# Side chains at the interface of a minibinder and a peptidoglycan-binding protein

The starting design was a 69-residue minibinder that laid two helices against a peptidoglycan-binding protein from Actinomycetes. All structures and binding effects described here were computed, and none has been checked by experiment.

Target sequence, possibly a single domain: MRRLRVSAGLLVATAAMAVAGAPMAHASGNESPQYWNPICLAHGSQNWTVDGGTIPVPTEQLQYGNPYGTADCVEFLQALLGIPEDGSFGPQTNAAVRSFQQANLVRGYCGPVDGIVGPRTWFCLMAQN

Starting binder: DDISEEERKEEMKKLRKALAKLKRIIRFLKKKLKKLPESETELRDGSKFFIKKGKEAYEEYDKELKKLQ

The two are predicted to dock like this:
């Protein structure tokens, strides 16, 4: 039995319910992020849609050398990438973002391999695959 | 359910990746929760909620992974 429709549907209801209970409750009904952080999203979020799937992603654009990213969102990014969560967008974080972008380039909607975390890359980092 | 050995292996790989990521995010949220002042009730409650939901998701994915093994 194909219970793994979790990625396509209601068995991922846990993730949908998780979204519904967040500080982003006013976006309830846009459930899909599997990897959530209300602390980063409190610094700003926007709904991002790919193929009918809509999730709230951070508005912060993170990149090497950009002083405007918050430590809260850089730490979240680092946790999503599985690297040390030091809150500093350094060369290791840049390399990890570029590796993620390269590995997902074929999907067509995760962003180019540029080391810049905008809404496209945020979406693919946070959405269920 | 008629899935090939290749499809089974691919699904197991996806589940293992999801489990590892869930574990990292749950750990991350627990660390952030410990640092939030008690006055940040909305962020604390949201963090507790997502930790709970993340653990529930982990149990479901782990259950599905075991079915494929």
């Amino acid at each position: 039995m194909r219970r793994l429709r979790v990625s396509a549907g209601l068995l991922v209801a846990t993730a949908a319910m998780a979204v519904a209970g967040a500080p982003m409750a006013h976006a309830s009904g846009n459930e899909s992020p599997q990897y959530w952080n209300p602390i980063c999203l409190a610094h700003g979020s926007q709904n991002w849609t790919v193929d009918g799937g809509t999730i709230p992603v951070p508005t912060e654009q993170l990149q090497y050398g950009n002083p405007y990213g918050t430590a809260d969102c850089v730490e979240f990014l680092q946790a999503l990438l599985g690297i040390p969560e030091d809150g500093s967008f350094g060369p290791q974080t840049n390399a990890a973002v570029r590796s993620f972008q390269q590995a997902n380039l074929v999907r067509g909607y995760c962003g180019p391999v540029d080391g810049i975390v905008g809404p496209r890359t945020w979406f693919c980092l946070m959405a269920q695959n | 359910d008629d899935i090939s050995e290749e499809e089974r292996k691919e699904e197991m790989k996806k589940l293992r990746k999801a489990l590892a990521k869930l574990k990292r995010i749950i750990r991350f949220l627990k660390k952030k929760l410990k640092k939030l002042p008690e006055s940040e009730t909305e962020l604390r409650d949201g963090s507790k909620f997502f930790i709970k939901k993340g653990k529930e998701a982990y149990e479901e994915y782990d259950k599905e992974l075991k079915k494929l093994q």

Helix 1 supplied most of the interface. Its K21, L22 and I25 gathered around target Y35, with K21 and I25 also reaching target L80. Binder F28 lay across target N37, E75, F76 and A79. Binder K21 and R24 hydrogen-bonded to the target backbone, while K31 formed a salt bridge with target E85, and K32 with target D72 and E75. From helix 2, L43 and F50 rested on target P38.

Each mutant was made from the working design, meaning the best design so far, and compared with it.

## 1. E7R + K53Y + Y61A + E64M

E7R + K53Y + Y61A + E64M was strongly disfavored by the calculation. Of these binder residues, only Y61 on helix 2 had reached the target, grazing Q128. The mutant had no reliable placement, and losing so faint a contact does not explain so large a decline.

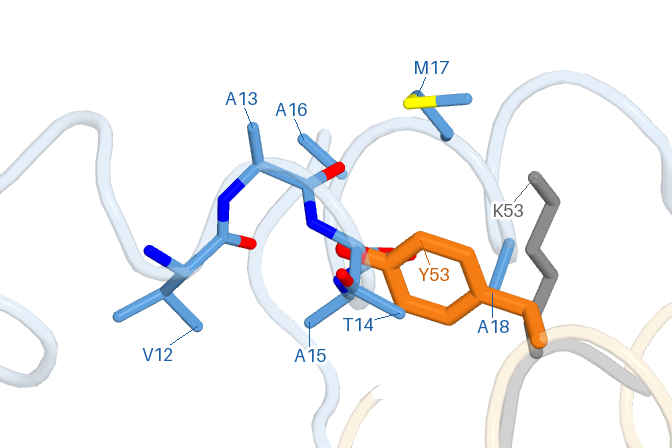
K53Y overlaid on the earlier pose near target V12 to A18, with the old side chain gray, the new one orange and target residues blue. These views use one predicted model apiece and draw its polar contacts as dashes; the description keeps to bonds found in a majority of the models.

## 2. D1E + F28I + L29M + E42Q

With D1E + F28I + L29M + E42Q, the modelled interaction became much weaker. Binder F28 and L29 had both leaned on target N37, while D1 and E42 had no lasting contacts. No dependable pose emerged. Isoleucine branches close to the backbone and may have fitted position 28 poorly, but its effect was not isolated.

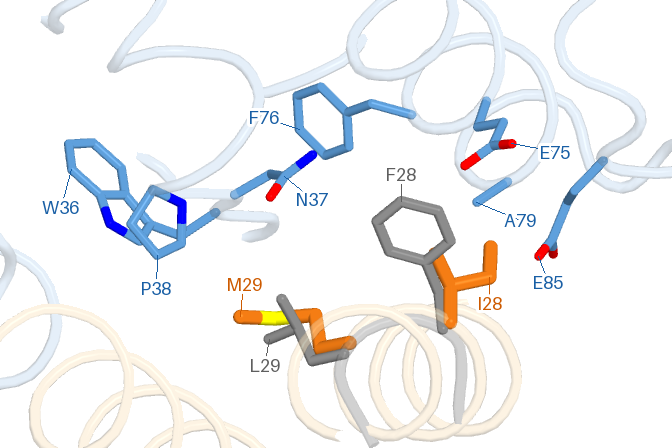
F28I and L29M superimposed on the earlier pose beside target N37, E75, F76 and A79.

## 3. E11I + F28Y

E11I + F28Y was far inferior by the score. Binder E11 had no steady partner, so suspicion falls on position 28. Tyrosine adds a hydroxyl that might have been hard to accommodate against target E75 and F76, although the predicted complex was too uncertain to confirm this.

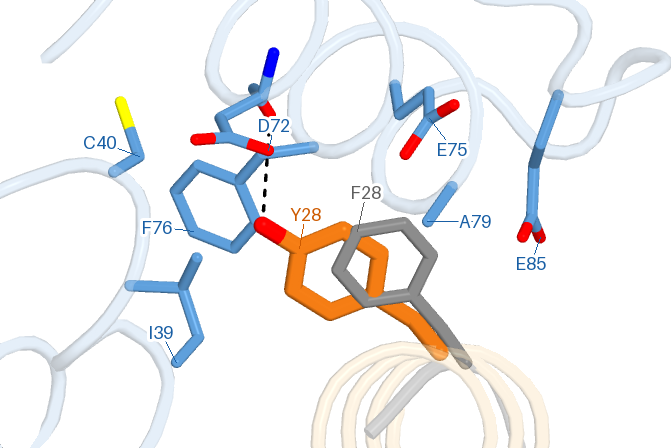
F28Y among target D72, E75, F76 and A79.

## 4. A18M + R24K

A18M + R24K was expected to hurt binding greatly. On helix 1, A18 had brushed target Y35, and R24 had hydrogen-bonded to the backbone of target A79 and L80. Lysine keeps the charge but lacks arginine's broad array of hydrogen-bond donors. Either that difference or methionine's bulk could explain why no convincing pose remained.

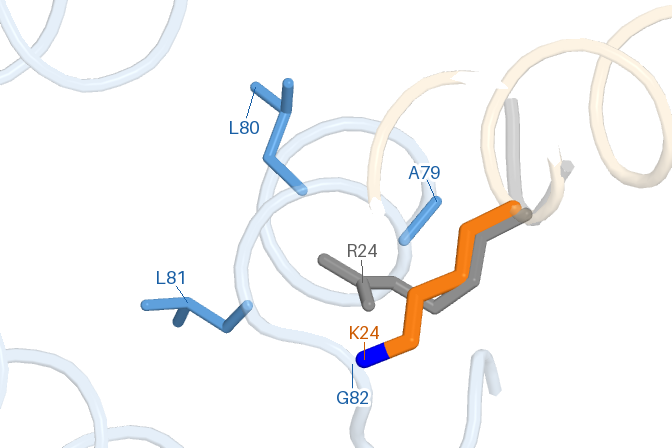
R24K placed on the earlier pose next to target A79, L80 and G82.

## 5. E11P + R24K + I25V + L43I

The calculation heavily disfavored E11P + R24K + I25V + L43I. These edits altered binder R24 again, shortened I25 where it had met target Y35, A79 and L80, and reshaped L43 over target P38. Proline may also have disrupted helix 1, since it lacks a backbone amide hydrogen. The placement was unreliable, and the possible causes could not be separated.

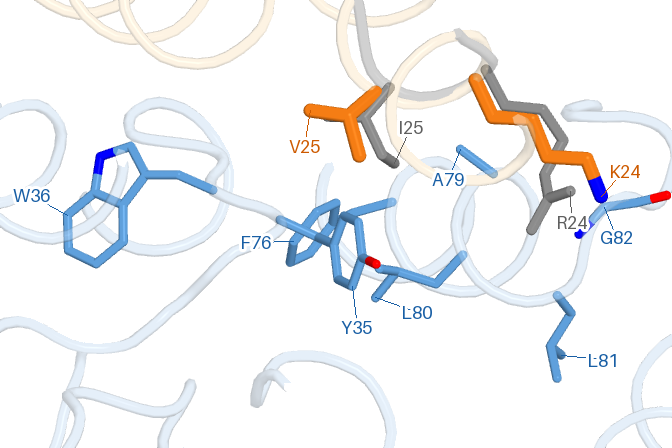
I25V and R24K overlaid on the earlier pose near target Y35, A79 and L80.

## 6. A18D + L68P

A18D + L68P made the modelled interaction much weaker. Binder A18 had sat at the edge of target Y35, where an aspartate might pay a penalty for shedding water. Binder L68 had no stable target contact, but proline could have frayed the end of helix 2. There was no trustworthy pose in which to check either idea.

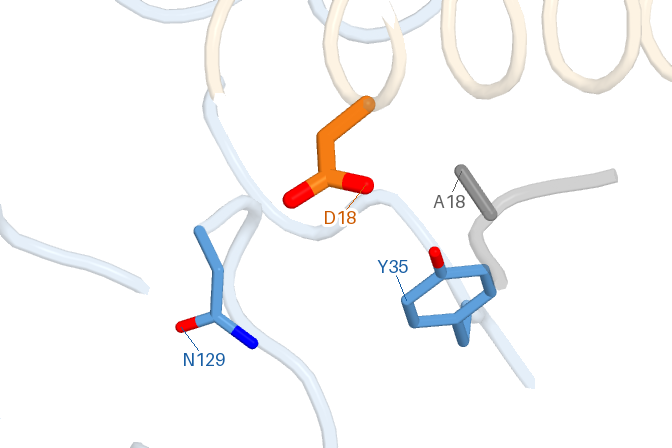
A18D set on the earlier pose beside target Y35 and N129.

## 7. L43Q + G46M + F49K + E64Q

By the score, L43Q + G46M + F49K + E64Q was far inferior. All four edits lay on helix 2, where L43 had covered target P38 and G46 had skimmed it. A proline ring offers a nonpolar surface, so replacing leucine with glutamine may have cost packing. The mutant's position on the target was left unresolved.

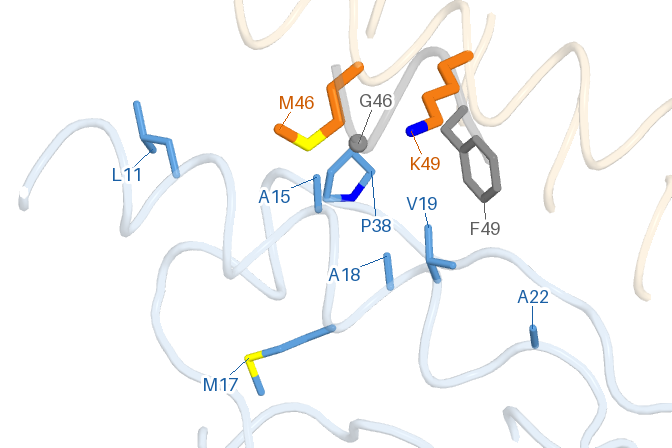
F49K and G46M with target M17, A18, A22 and P38.

## 8. D2N + F28I + K31H + F49M

D2N + F28I + K31H + F49M was expected to hurt considerably. Binder F28 again lost its ring, and K31, the partner of target E85, became a shorter and mostly uncharged histidine. Packing and charge pairing could both have suffered, though the model offered no firm arrangement to inspect.

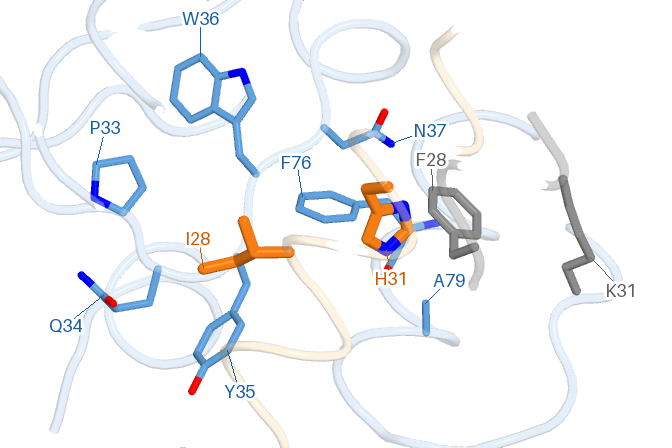
F28I and K31H superimposed on the earlier pose near target N37, F76 and A79.

## 9. F28K + K67R

F28K + K67R was sharply disfavored by the calculation. Binder K67 had no persistent target contact. Lysine at 28 might seem suited to nearby target E75, yet no credible pose formed. A plausible reading is that this site, which also included target F76 and A79, preferred a nonpolar side chain.

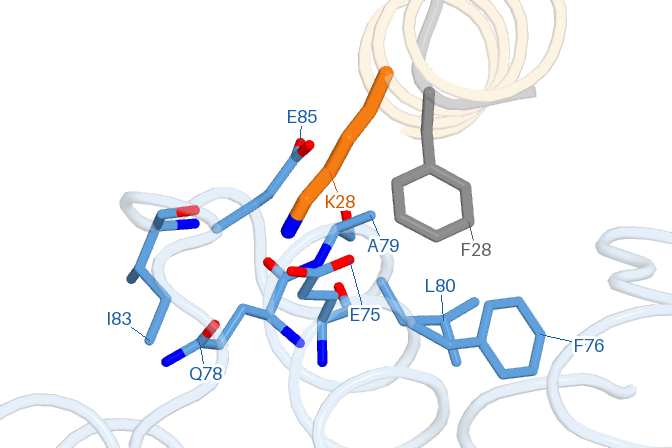
F28K laid over the earlier pose among target E75, F76 and A79.

## 10. L15R + R24N

The modelled interaction weakened greatly with L15R + R24N. Asparagine can donate hydrogen bonds, but it was probably too short to reach the target backbone at A79 and L80 as binder R24 had. Binder L15 had no regular target partner, although a charge there might have disturbed the binder's own fold. The complex was poorly defined.

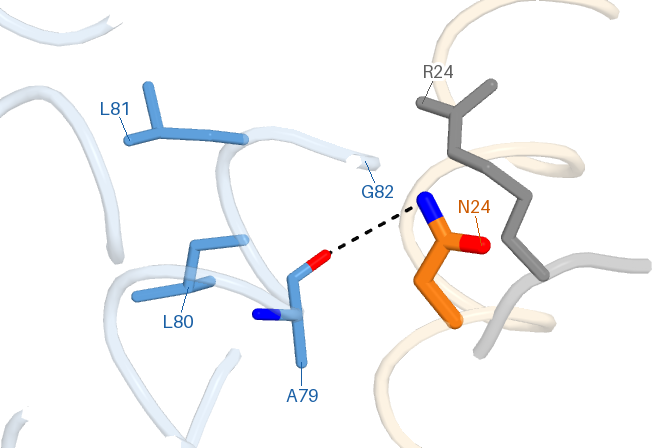
R24N beside target A79, L80, L81 and G82.

## 11. I25V + F49K

I25V + F49K was inferior by the score. Binder V25 kept target Y35 but lost A79 and L80, consistent with valine being a carbon smaller than isoleucine. The pose shifted, and binder F50 came off target P38. Position 49 had no steady contact before or after, making the smaller side chain at 25 the likelier, though unproven, cause.

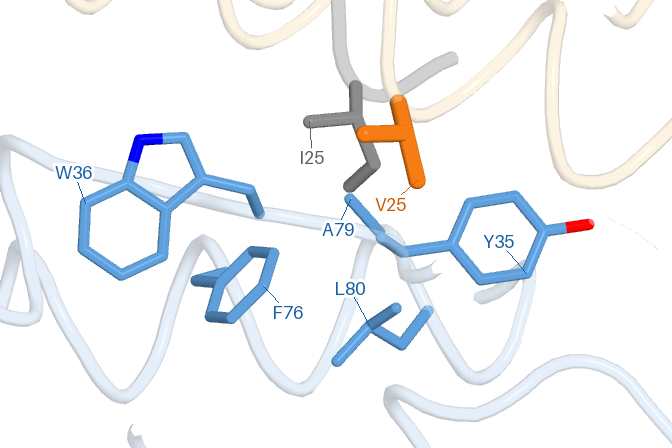
I25V facing target Y35, F76, A79 and L80.

## 12. E11V + E64Y

E11V + E64Y was expected to hurt binding. Neither binder glutamate, one on each helix, had engaged the target steadily, yet the mutant could not be placed with confidence. The contacts do not explain this result.

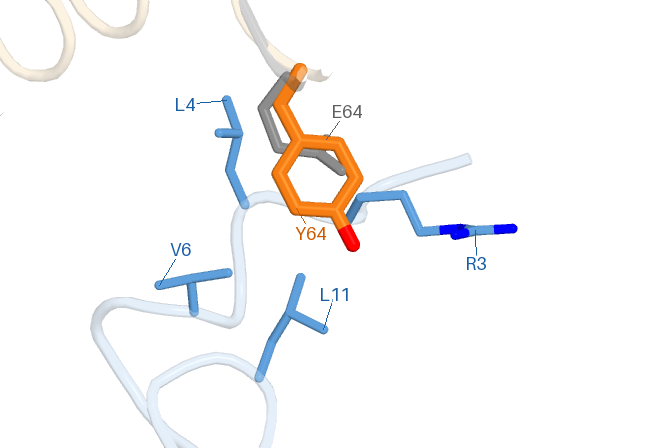
E64Y overlaid on the earlier pose near target R3, L4, V6 and L11.

## 13. D1L + L22E + K32M + E64R

D1L + L22E + K32M + E64R left the modelled interaction much weaker. Binder K32 had lain along target I39 while pairing with D72 and E75. Methionine can imitate that packing but cannot form salt bridges. L22E also put a charge where leucine had met target Y35. Either could have contributed to the loss of a clear pose.

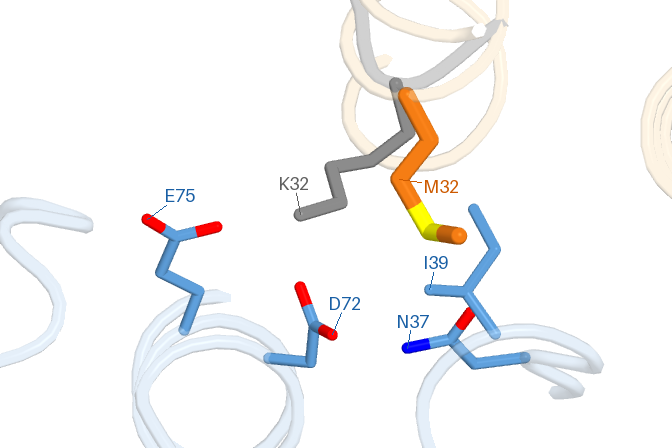
K32M placed on the earlier pose beside target I39, D72 and E75.

## 14. K21Q + F28Y + K53N + E56R

The calculation strongly disfavored K21Q + F28Y + K53N + E56R. Binder K21 had stretched across target Y35 and L80 and bonded to the backbone of L125, a reach that glutamine may have lacked. F28Y was also present, and as in mutant 3 the placement was uncertain, so K21Q cannot be singled out.

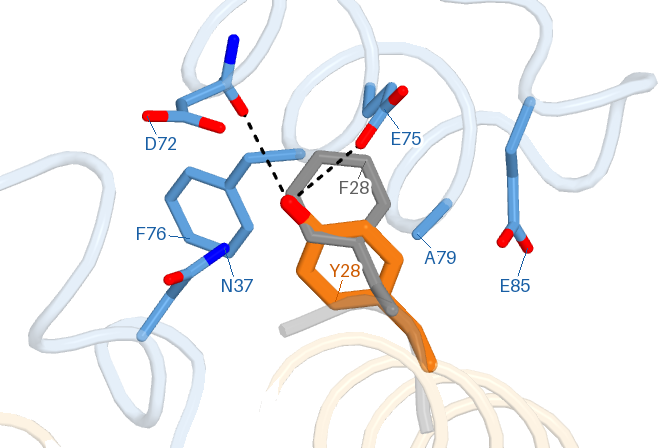
F28Y with target N37, E75, F76 and A79.

## 15. D1E + K21Y + K31Y + A57S

D1E + K21Y + K31Y + A57S proved far inferior by the score. Two flexible, positive lysines on helix 1 became bulky, neutral rings. That ruled out the salt bridge to target E85 and may have broken the hydrogen bond to target L125. No reliable pose was found, and the starting sequence remained the working design.

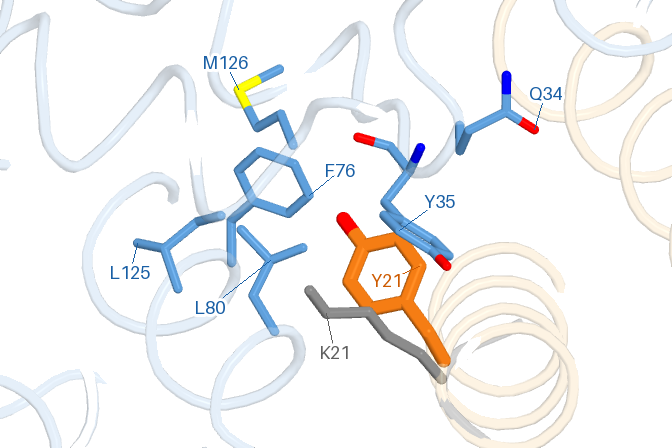
K21Y superimposed on the earlier pose near target Y35, L80 and L125.

## 16. F28L + S47T + F50Y + K53R

F28L + S47T + F50Y + K53R was favored by the calculation. Binder L28 retained only target E75 from the patch that phenylalanine had covered. On helix 2, T47 still grazed target P38 and I39, Y50 preserved the packing on target W36 and P38, and R53 made new, light contacts that included target P33, Q34 and W36.

The binder also shifted. Its I25 exchanged target Y35 for F76, its L43 gained target I39, and its Y61 gained target Q34. Binder R24 lost its hydrogen bond to target L80, and K31 its bridge to target E85.

Leucine is nonpolar and, unlike isoleucine, unbranched next to the backbone, which may be why it was tolerated at 28. No single edit can take the credit, however. All four were carried into the working design.

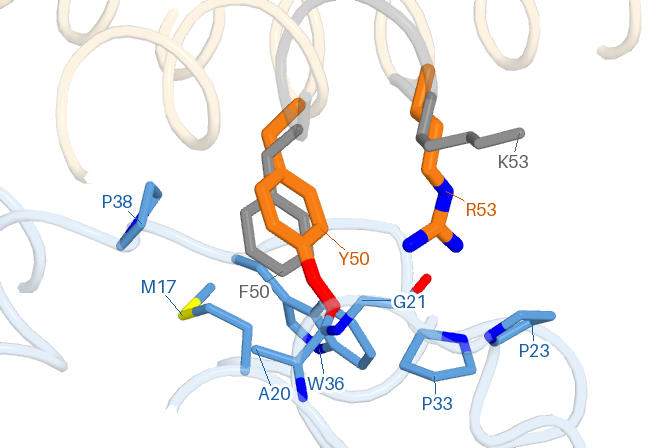
F50Y and K53R beside target P23, P33, W36 and P38.

## 17. K31R + G46Q

With K31R + G46Q, the modelled interaction became much stronger. Binder K31 had lacked a steady partner in the working design, and R31 restored the salt bridge to target E85 as the pose shifted again. Arginine's longer reach and flat guanidinium group plausibly suited that carboxylate. On helix 2, Q46 settled against target P38, which glycine had only skimmed. Replacing glycine may also have steadied the helix. Both edits were kept, with their separate contributions unknown.

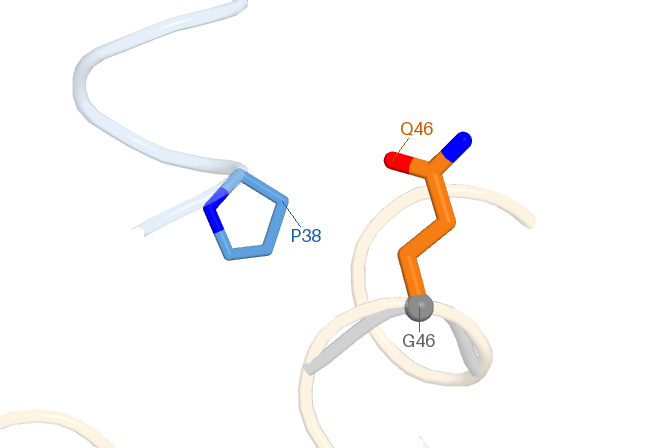
G46Q next to target P38, with the previous binder overlaid on the new pose.

## 18. G54K + E60K

G54K + E60K was expected to hurt severely. Neither helix 2 position had held a lasting target contact, and the mutant had no well-defined pose. Lysine may have crowded a space that glycine had left open, but the contacts alone give no explanation.

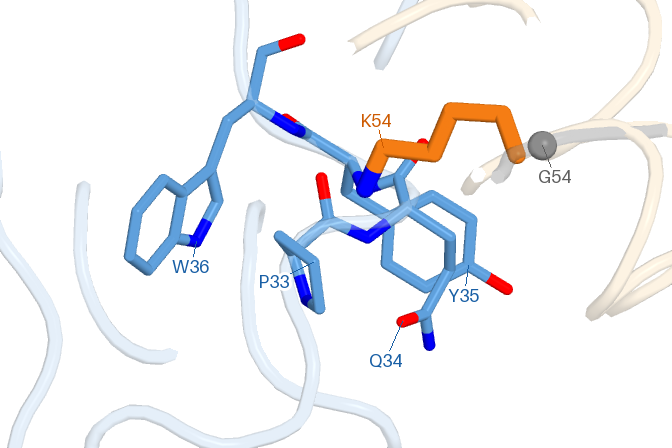
G54K laid over the earlier pose near target P33, Q34, Y35 and W36.

## 19. I25V + F49D

I25V + F49D was about level with the working design by the score. In a shifted pose, binder V25 lost target A79 and L80, kept F76 and picked up Y35, while binder D49 had no steady contact. Valine had met only target Y35 in mutant 11, so the added packing on F76 may have compensated here, although the background and the edit at 49 also differed. Neither edit was adopted.

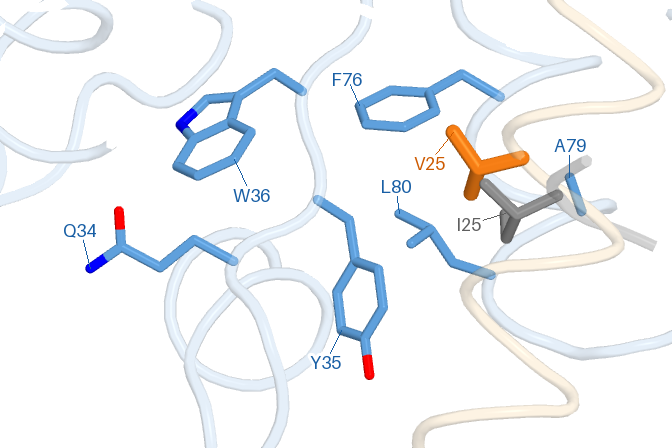
I25V among target Y35, F76, A79 and L80.

## What the predictions favor

The best design was mutant 17, which carried F28L + K31R + G46Q + S47T + F50Y + K53R. It was far superior to the start by the score, and its interface was predicted with confidence.

Final binder: DDISEEERKEEMKKLRKALAKLKRIIRLLKRKLKKLPESETELRDQTKFYIKRGKEAYEEYDKELKKLQ

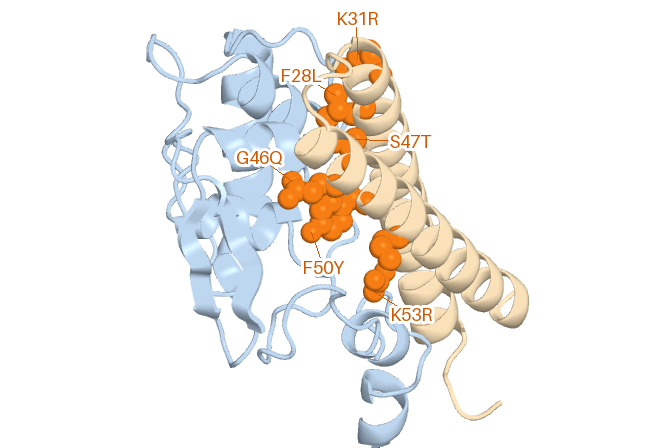
The final complex, with the target pale blue, the binder pale orange and side chains that differ from the start as orange spheres.

On helix 1, the predictions favored nonpolar packing flanked by long, positive side chains. Binder L22, I25, L28 and L29 covered the target surface around Y35, N37, E75, F76 and L80. Binder K21 and R24 hydrogen-bonded to the target backbone, R27 and R31 paired with target E85, and K32 paired with target D72 and E75.

On helix 2, they favored enclosing target P38 with a nonpolar L43, a longer side chain such as Q46, and an aromatic ring at 50 that also met target W36. Further out, binder R53 met target P33, Y61 hydrogen-bonded to target Q128, and the loop residue D2 paired with target R2.

Because every mutant combined edits, the warnings remain inferences. The predictions argued against replacing binder K21, R24 or K32, removing the charge at 31, introducing helical prolines, or placing acidic residues beside target Y35. At position 28, they favored designs with leucine or phenylalanine over those with isoleucine, tyrosine or lysine.